Mutations in a nanobody designed against the CheW-like domain of CheA

The target was the CheW-like domain of the chemotaxis protein CheA from Rhizobium meliloti.

Target sequence: VLDGMVVTVANQTLVVPLTAIVETLQPEASAIHSFGSSQRLISIRDSFCPLVDVGRILNFRGAQANPVEGVALLVESEGGGQRALMVDAIQGQRQVVIKSLEANYTHVPGIAAATILGDGRVALILDVDAIVAASRG

Starting nanobody, numbered sequentially rather than by an antibody scheme: DVQLVESGGGLVQPGGSLRLSCVASGFPVDVWRMGWVRQAPGKGLEWVSEIDIKGNTYYADSVKGRFAISRDNAKNTLYLQMNRLKPEDTAVYYCARGEGGRGDFKYAGQGTQVTVSS

All structures and outcomes described here were computed predictions, and none was tested by experiment.

(1) The V31->W variant, set against the starting design, was predicted to be a far weaker binder. In CDR1 of the nanobody, V31 had rested against target residues M5, I90 and G92, with its backbone hydrogen-bonded to target T24. With tryptophan there, the complex could not be modelled with confidence. The indole ring was probably too large for the nonpolar patch that had accommodated valine. The starting design remained the running best.

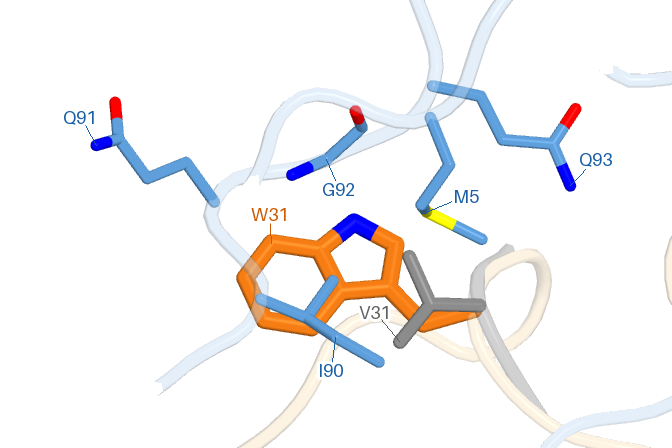
V31->W beside target M5, I90, G92 and Q93, with the old side chain in gray, the new one in orange and target residues in blue. Only one of the repeated predictions is pictured each time, with dashes for its possible hydrogen bonds; the text counts only contacts that most of the models share.

(2) W32->F, at the next CDR1 position, was classed as neutral for predicted affinity. Tryptophan had lain against target T24, L25, Q26 and V71, whereas the smaller phenylalanine reached only T24 and L25. Elsewhere, binder R97 gained a hydrogen bond to target Q26, and the backbones of binder G100 and target T24 became hydrogen-bonded. These gains may have offset the reduced packing. The mutation was not kept.

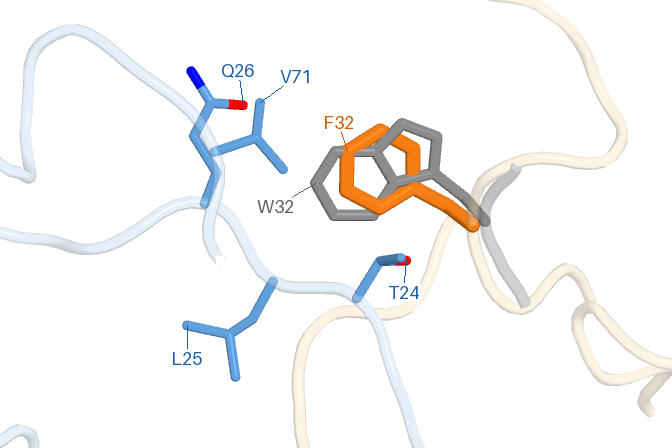
W32->F with target T24, L25, Q26 and V71.

(3) On the prediction for D30->Q + K54->V, binding would be far weaker. D30, in CDR1, had lain against target Q93 and hydrogen-bonded to it through its own backbone. K54, in CDR2, had touched target L18 and bonded to the backbone of target I21. The variant had no reliable placement on the target, so its contacts could not be assessed. A valine side chain cannot donate a hydrogen bond as lysine does, but the loss could not be assigned to either mutation alone. Both were discarded.

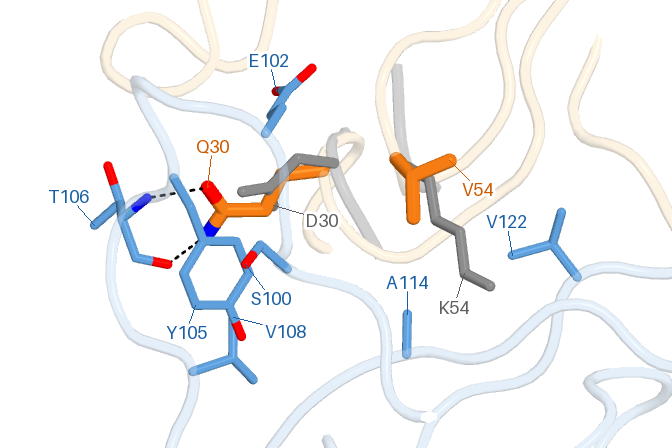
D30->Q + K54->V, with the old binder laid onto the new pose, near target S100, E102, Y105, T106, V108, A114 and V122.

(4) The V31->L variant was modelled as binding about as well as the running best. Leucine preserved the contacts with target M5, I90 and G92 and the backbone hydrogen bond to T24. It also reached target Q93, against which binder D30 no longer packed. The patch thus appeared to accept a slightly longer aliphatic side chain without rewarding it, and valine was retained.

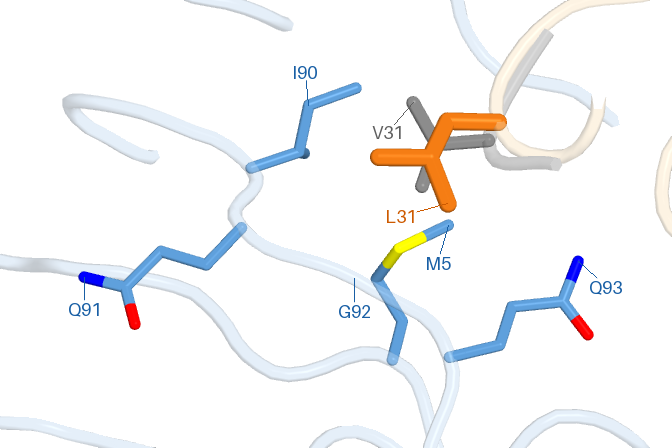
V31->L with target M5, I90, Q91, G92 and Q93.

(5) The prediction classified P28->H, in CDR1, as affinity-neutral. Proline and histidine alike only grazed target I90 and Q91, which suggested a peripheral position with room for a polar ring. Binder K54, G100 and G101 picked up contacts with target T19, T24 and R45, respectively, while binder V31 drew away from target M5 and G92. The exchange brought no net benefit, and the running best was unchanged.

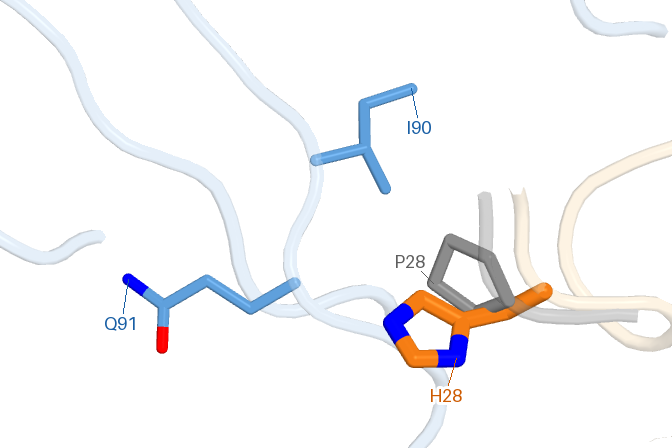
P28->H beside target I90 and Q91.

(6) According to the model, D30->T would leave binding about the same. Threonine gave up the packing of aspartate against target Q93 but kept the hydrogen bond to it, and binder I53 gained a contact with target M5. That hydrogen bond came from the binder's backbone, which probably explains why it survived the change of side chain and the loss of charge. The mutation was not carried forward.

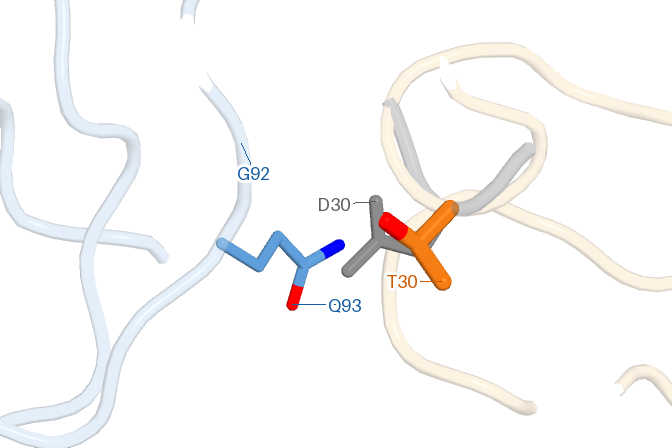
D30->T beside target G92 and Q93.

(7) Compared with the running best, the V31->T variant was an equivalent binder in the prediction. Threonine has nearly the shape of valine, with a hydroxyl in place of a methyl group, and it reproduced the contacts with target M5, I90, G92 and T24. Binder K54 additionally engaged target T19, while binder E99 came close to the similarly charged target E28. Taken with the leucine and tryptophan results, this suggested that size mattered more at position 31 than strict hydrophobicity. Valine again stayed.

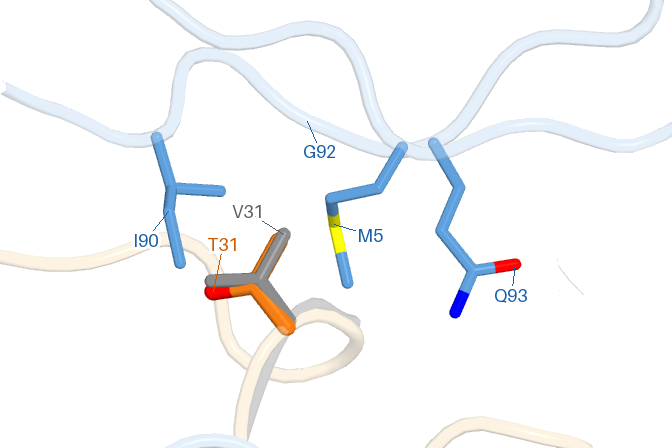
V31->T with target M5, I90, G92 and Q93.

(8) G100->F + G101->R fell in the neutral class for computed affinity. Binder G100 had only skimmed target E23 and L25, and binder G101 had been just within reach of target R45. The new phenylalanine brushed target E23, L25, I44 and R45 without settling against them. The arginine hydrogen-bonded to target Q82 and, through its backbone, to R45. There was evidently room for both large side chains, but the added bonds did not translate into an improvement, and neither mutation was kept.

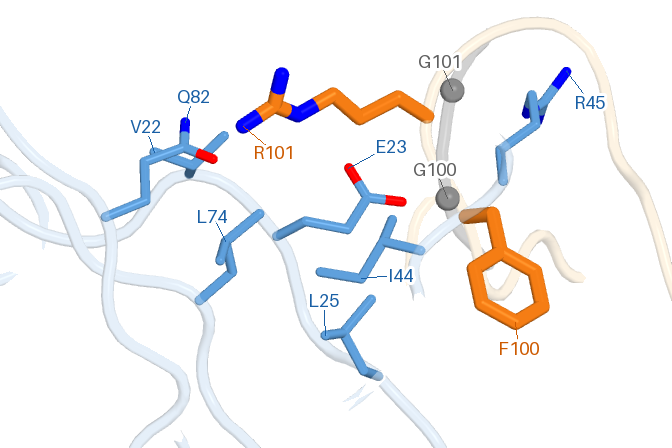
G100->F + G101->R with target E23, L25, I44, R45 and Q82.

(9) As modelled, E99->Y would make no appreciable difference to binding. The binder's glutamate had made only glancing contact with target E23, T24 and Q26. Tyrosine lay against target E28 and hydrogen-bonded to it, and its backbone paired with that of target Q26. An uncharged side chain should suit these acidic surroundings, but binder V31 lost its packing against target M5 and G92, which may have cancelled the gain. The starting design was still the running best.

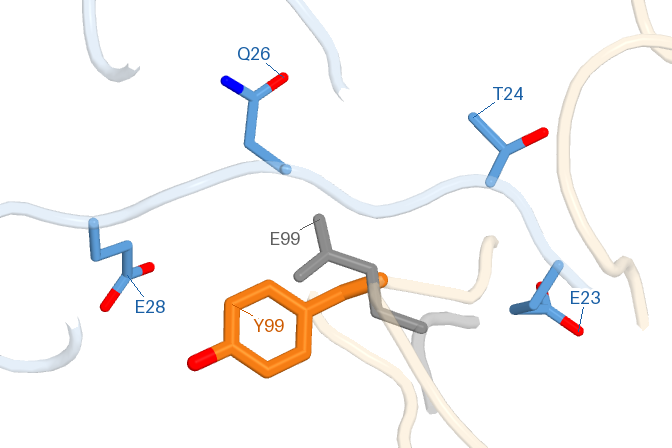
E99->Y with target E23, T24, Q26 and E28.

(10) The D30->E + G100->Y variant, set against the running best, was a stronger predicted binder. Glutamate at binder position 30 made the same packing contact and backbone hydrogen bond with target Q93 as aspartate had. Tyrosine at position 100 settled against target L25, which glycine had scarcely reached. Covering this leucine was a plausible source of the gain, although neither mutation was tested alone. Both were carried forward in the new running best.

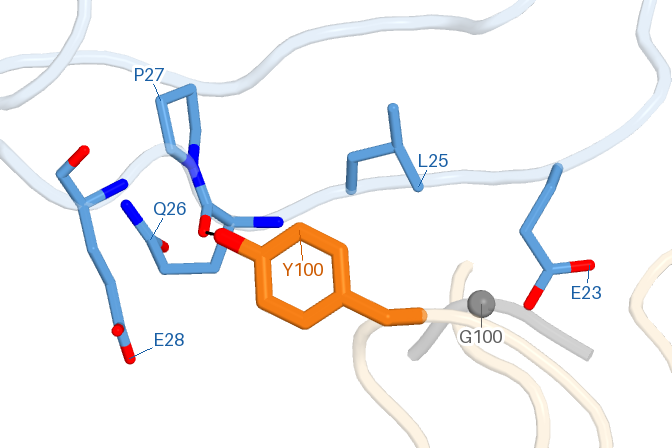
G100->Y with target E23, L25, Q26, P27 and E28.

(11) Y100->M was classed by the prediction as affinity-enhancing. Where tyrosine had leaned on target L25, methionine lay against target I42, and the neighbouring binder residue E99 gained a main-chain hydrogen bond with the backbone of target Q26. A flexible, nonpolar side chain may have fitted this hydrophobic surface more easily than a rigid ring, letting the two backbones pair. The variant, with E30 and M100, became the running best.

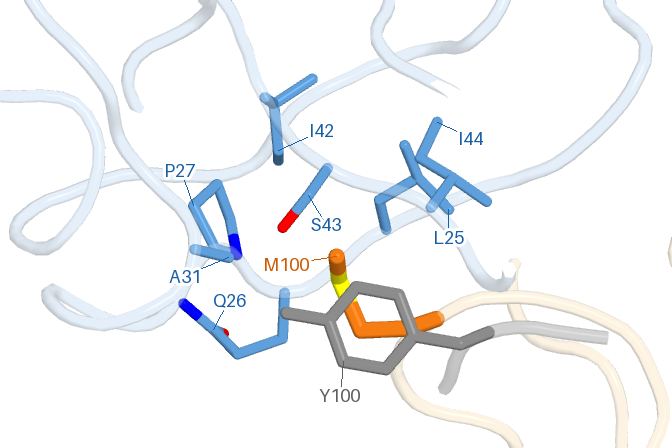
Y100->M with target L25, Q26, P27, A31, I42 and I44.

(12) On the prediction for W32->F + M100->F, binding would be weaker. Binder F32 kept the contacts with target T24 and L25 but lost those with Q26 and V71. Binder F100 spread beyond target I42 onto L25, Q26, P27, E28 and A31. Despite this broader footprint, the backbone bond between binder E99 and target Q26 disappeared, and binder R33 approached the likewise positive target R45. Either effect could have outweighed the added packing, and this step alone did not separate the mutations. The pair was rejected.

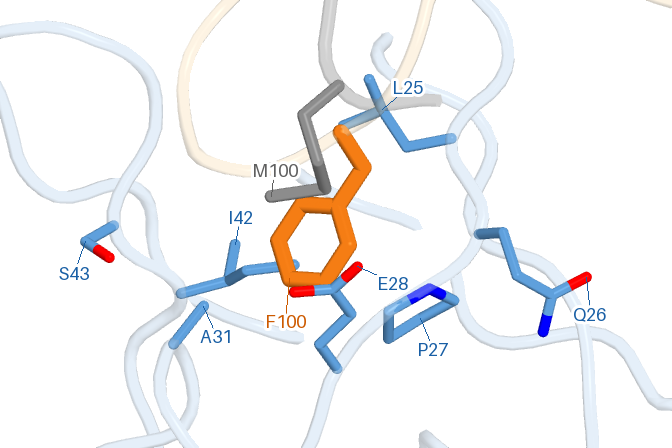
M100->F with target L25, Q26, P27, E28, A31 and I42.

(13) The K54->I variant was expected to bind about as well as the running best. Isoleucine maintained the CDR2 contact with target L18 but could not supply the hydrogen bond to the backbone of target I21. Binder E30 meanwhile gained a salt bridge with target R94 and a bond to the backbone of target Q93, and binder E99 traded its backbone bond with target Q26 for packing. The lysine's hydrogen bond therefore seemed either dispensable or compensated for. K54 was retained.

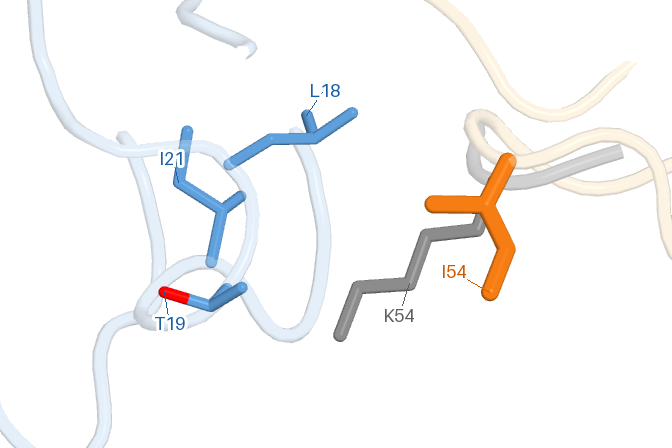
K54->I with target L18, T19 and I21.

(14) W32->F, now made alone on the design carrying E30 and M100, was classified as enhancing predicted affinity. Phenylalanine stayed against target T24 and Q26 and released L25 and V71, while the backbone of binder R102 gained a hydrogen bond to target R45. The same mutation had been neutral in step 2, so its benefit depended on the surrounding sequence, perhaps because the smaller ring let the segment bearing M100 sit more favourably. This variant differed from that of step 12 only at position 100, which pointed to F100 as the liability there. It became the running best.

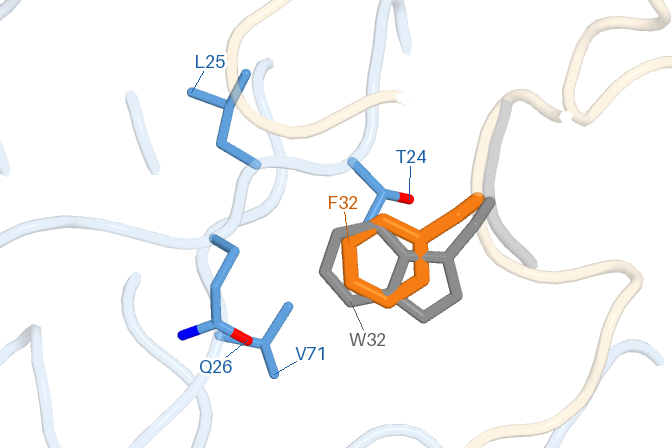
W32->F with target T24, L25, Q26 and V71.

(15) By the model's estimate, F32->N would make binding far weaker. The small, polar asparagine hardly reached target T24 and Q26, against which the phenyl ring had rested. New contacts elsewhere, including a salt bridge between binder K106 and target E28, did not make up the difference. Since both tryptophan and phenylalanine had served at this position, it appeared to need a sizeable nonpolar surface. F32 was kept.

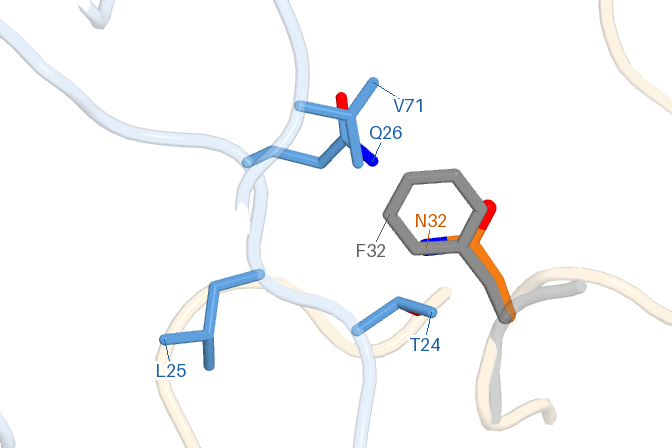
F32->N with target T24, L25, Q26 and V71.

(16) The G101->H variant was computed to be a weaker binder than the running best. Glycine had lightly touched target E23 and L25, whereas histidine made no consistent contact. Its binder neighbours also disengaged: E99 lost its backbone bond with target Q26, M100 left target I42, and R102 lost its bond to target R45. Extra packing by binder F32 and I53 did not compensate. Histidine probably disturbed the conformation of this segment, although arginine had been tolerated in the different sequence of step 8, so glycine was not a general requirement. The mutation was discarded.

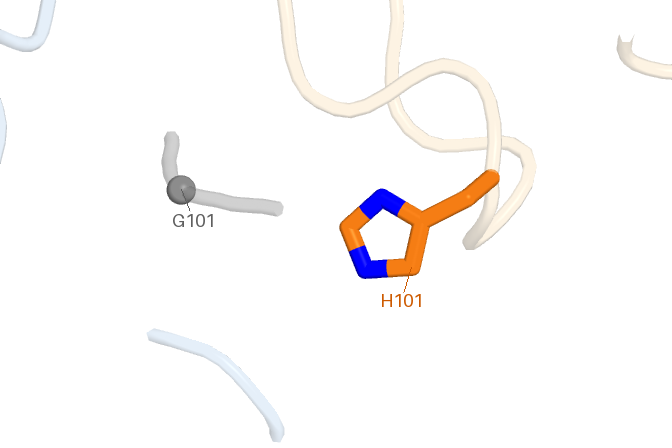
G101->H, with the old binder laid onto the new pose and no target residues drawn.

The best design overall was that of step 14, which differed from the start by D30->E + W32->F + G100->M. It was predicted to bind far better than the starting nanobody, and its interface was modelled with confidence.

Final sequence: DVQLVESGGGLVQPGGSLRLSCVASGFPVEVFRMGWVRQAPGKGLEWVSEIDIKGNTYYADSVKGRFAISRDNAKNTLYLQMNRLKPEDTAVYYCARGEMGRGDFKYAGQGTQVTVSS

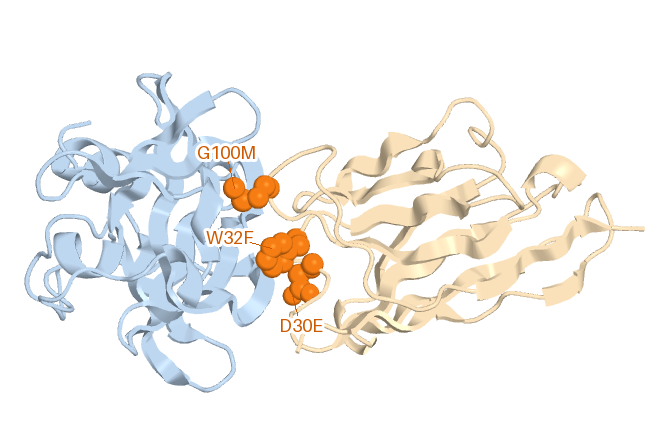
The whole final complex, with the target in pale blue, the binder in pale orange and the side chains that differ from the start as orange spheres.

The predictions favoured a binder that held the target's strands through CDR1. Position 31 suited a compact side chain against target M5, I90 and G92, with valine, leucine and threonine performing alike. Position 32 called for an aromatic ring over target T24 and Q26, preferably phenylalanine once E30 and M100 were present. Position 30 bonded to target Q93 through its backbone and accepted aspartate, threonine or glutamate. Binder R33 formed a salt bridge with target E23, and binder I53 covered target M5, L18 and I21, although neither was varied. At position 54, either lysine or isoleucine could lie against target L18.

At binder position 100, the predictions favoured a flexible, nonpolar methionine against target I42, flanked by backbone hydrogen bonds from binder E99 and R102 to target Q26 and R45. They argued against tryptophan at 31, asparagine at 32, histidine at 101, phenylalanine in place of M100 alongside F32, and the combination D30->Q + K54->V. Larger side chains and additional contacts did not by themselves improve predicted binding, and a close fit that left the neighbouring interactions intact appeared to matter more.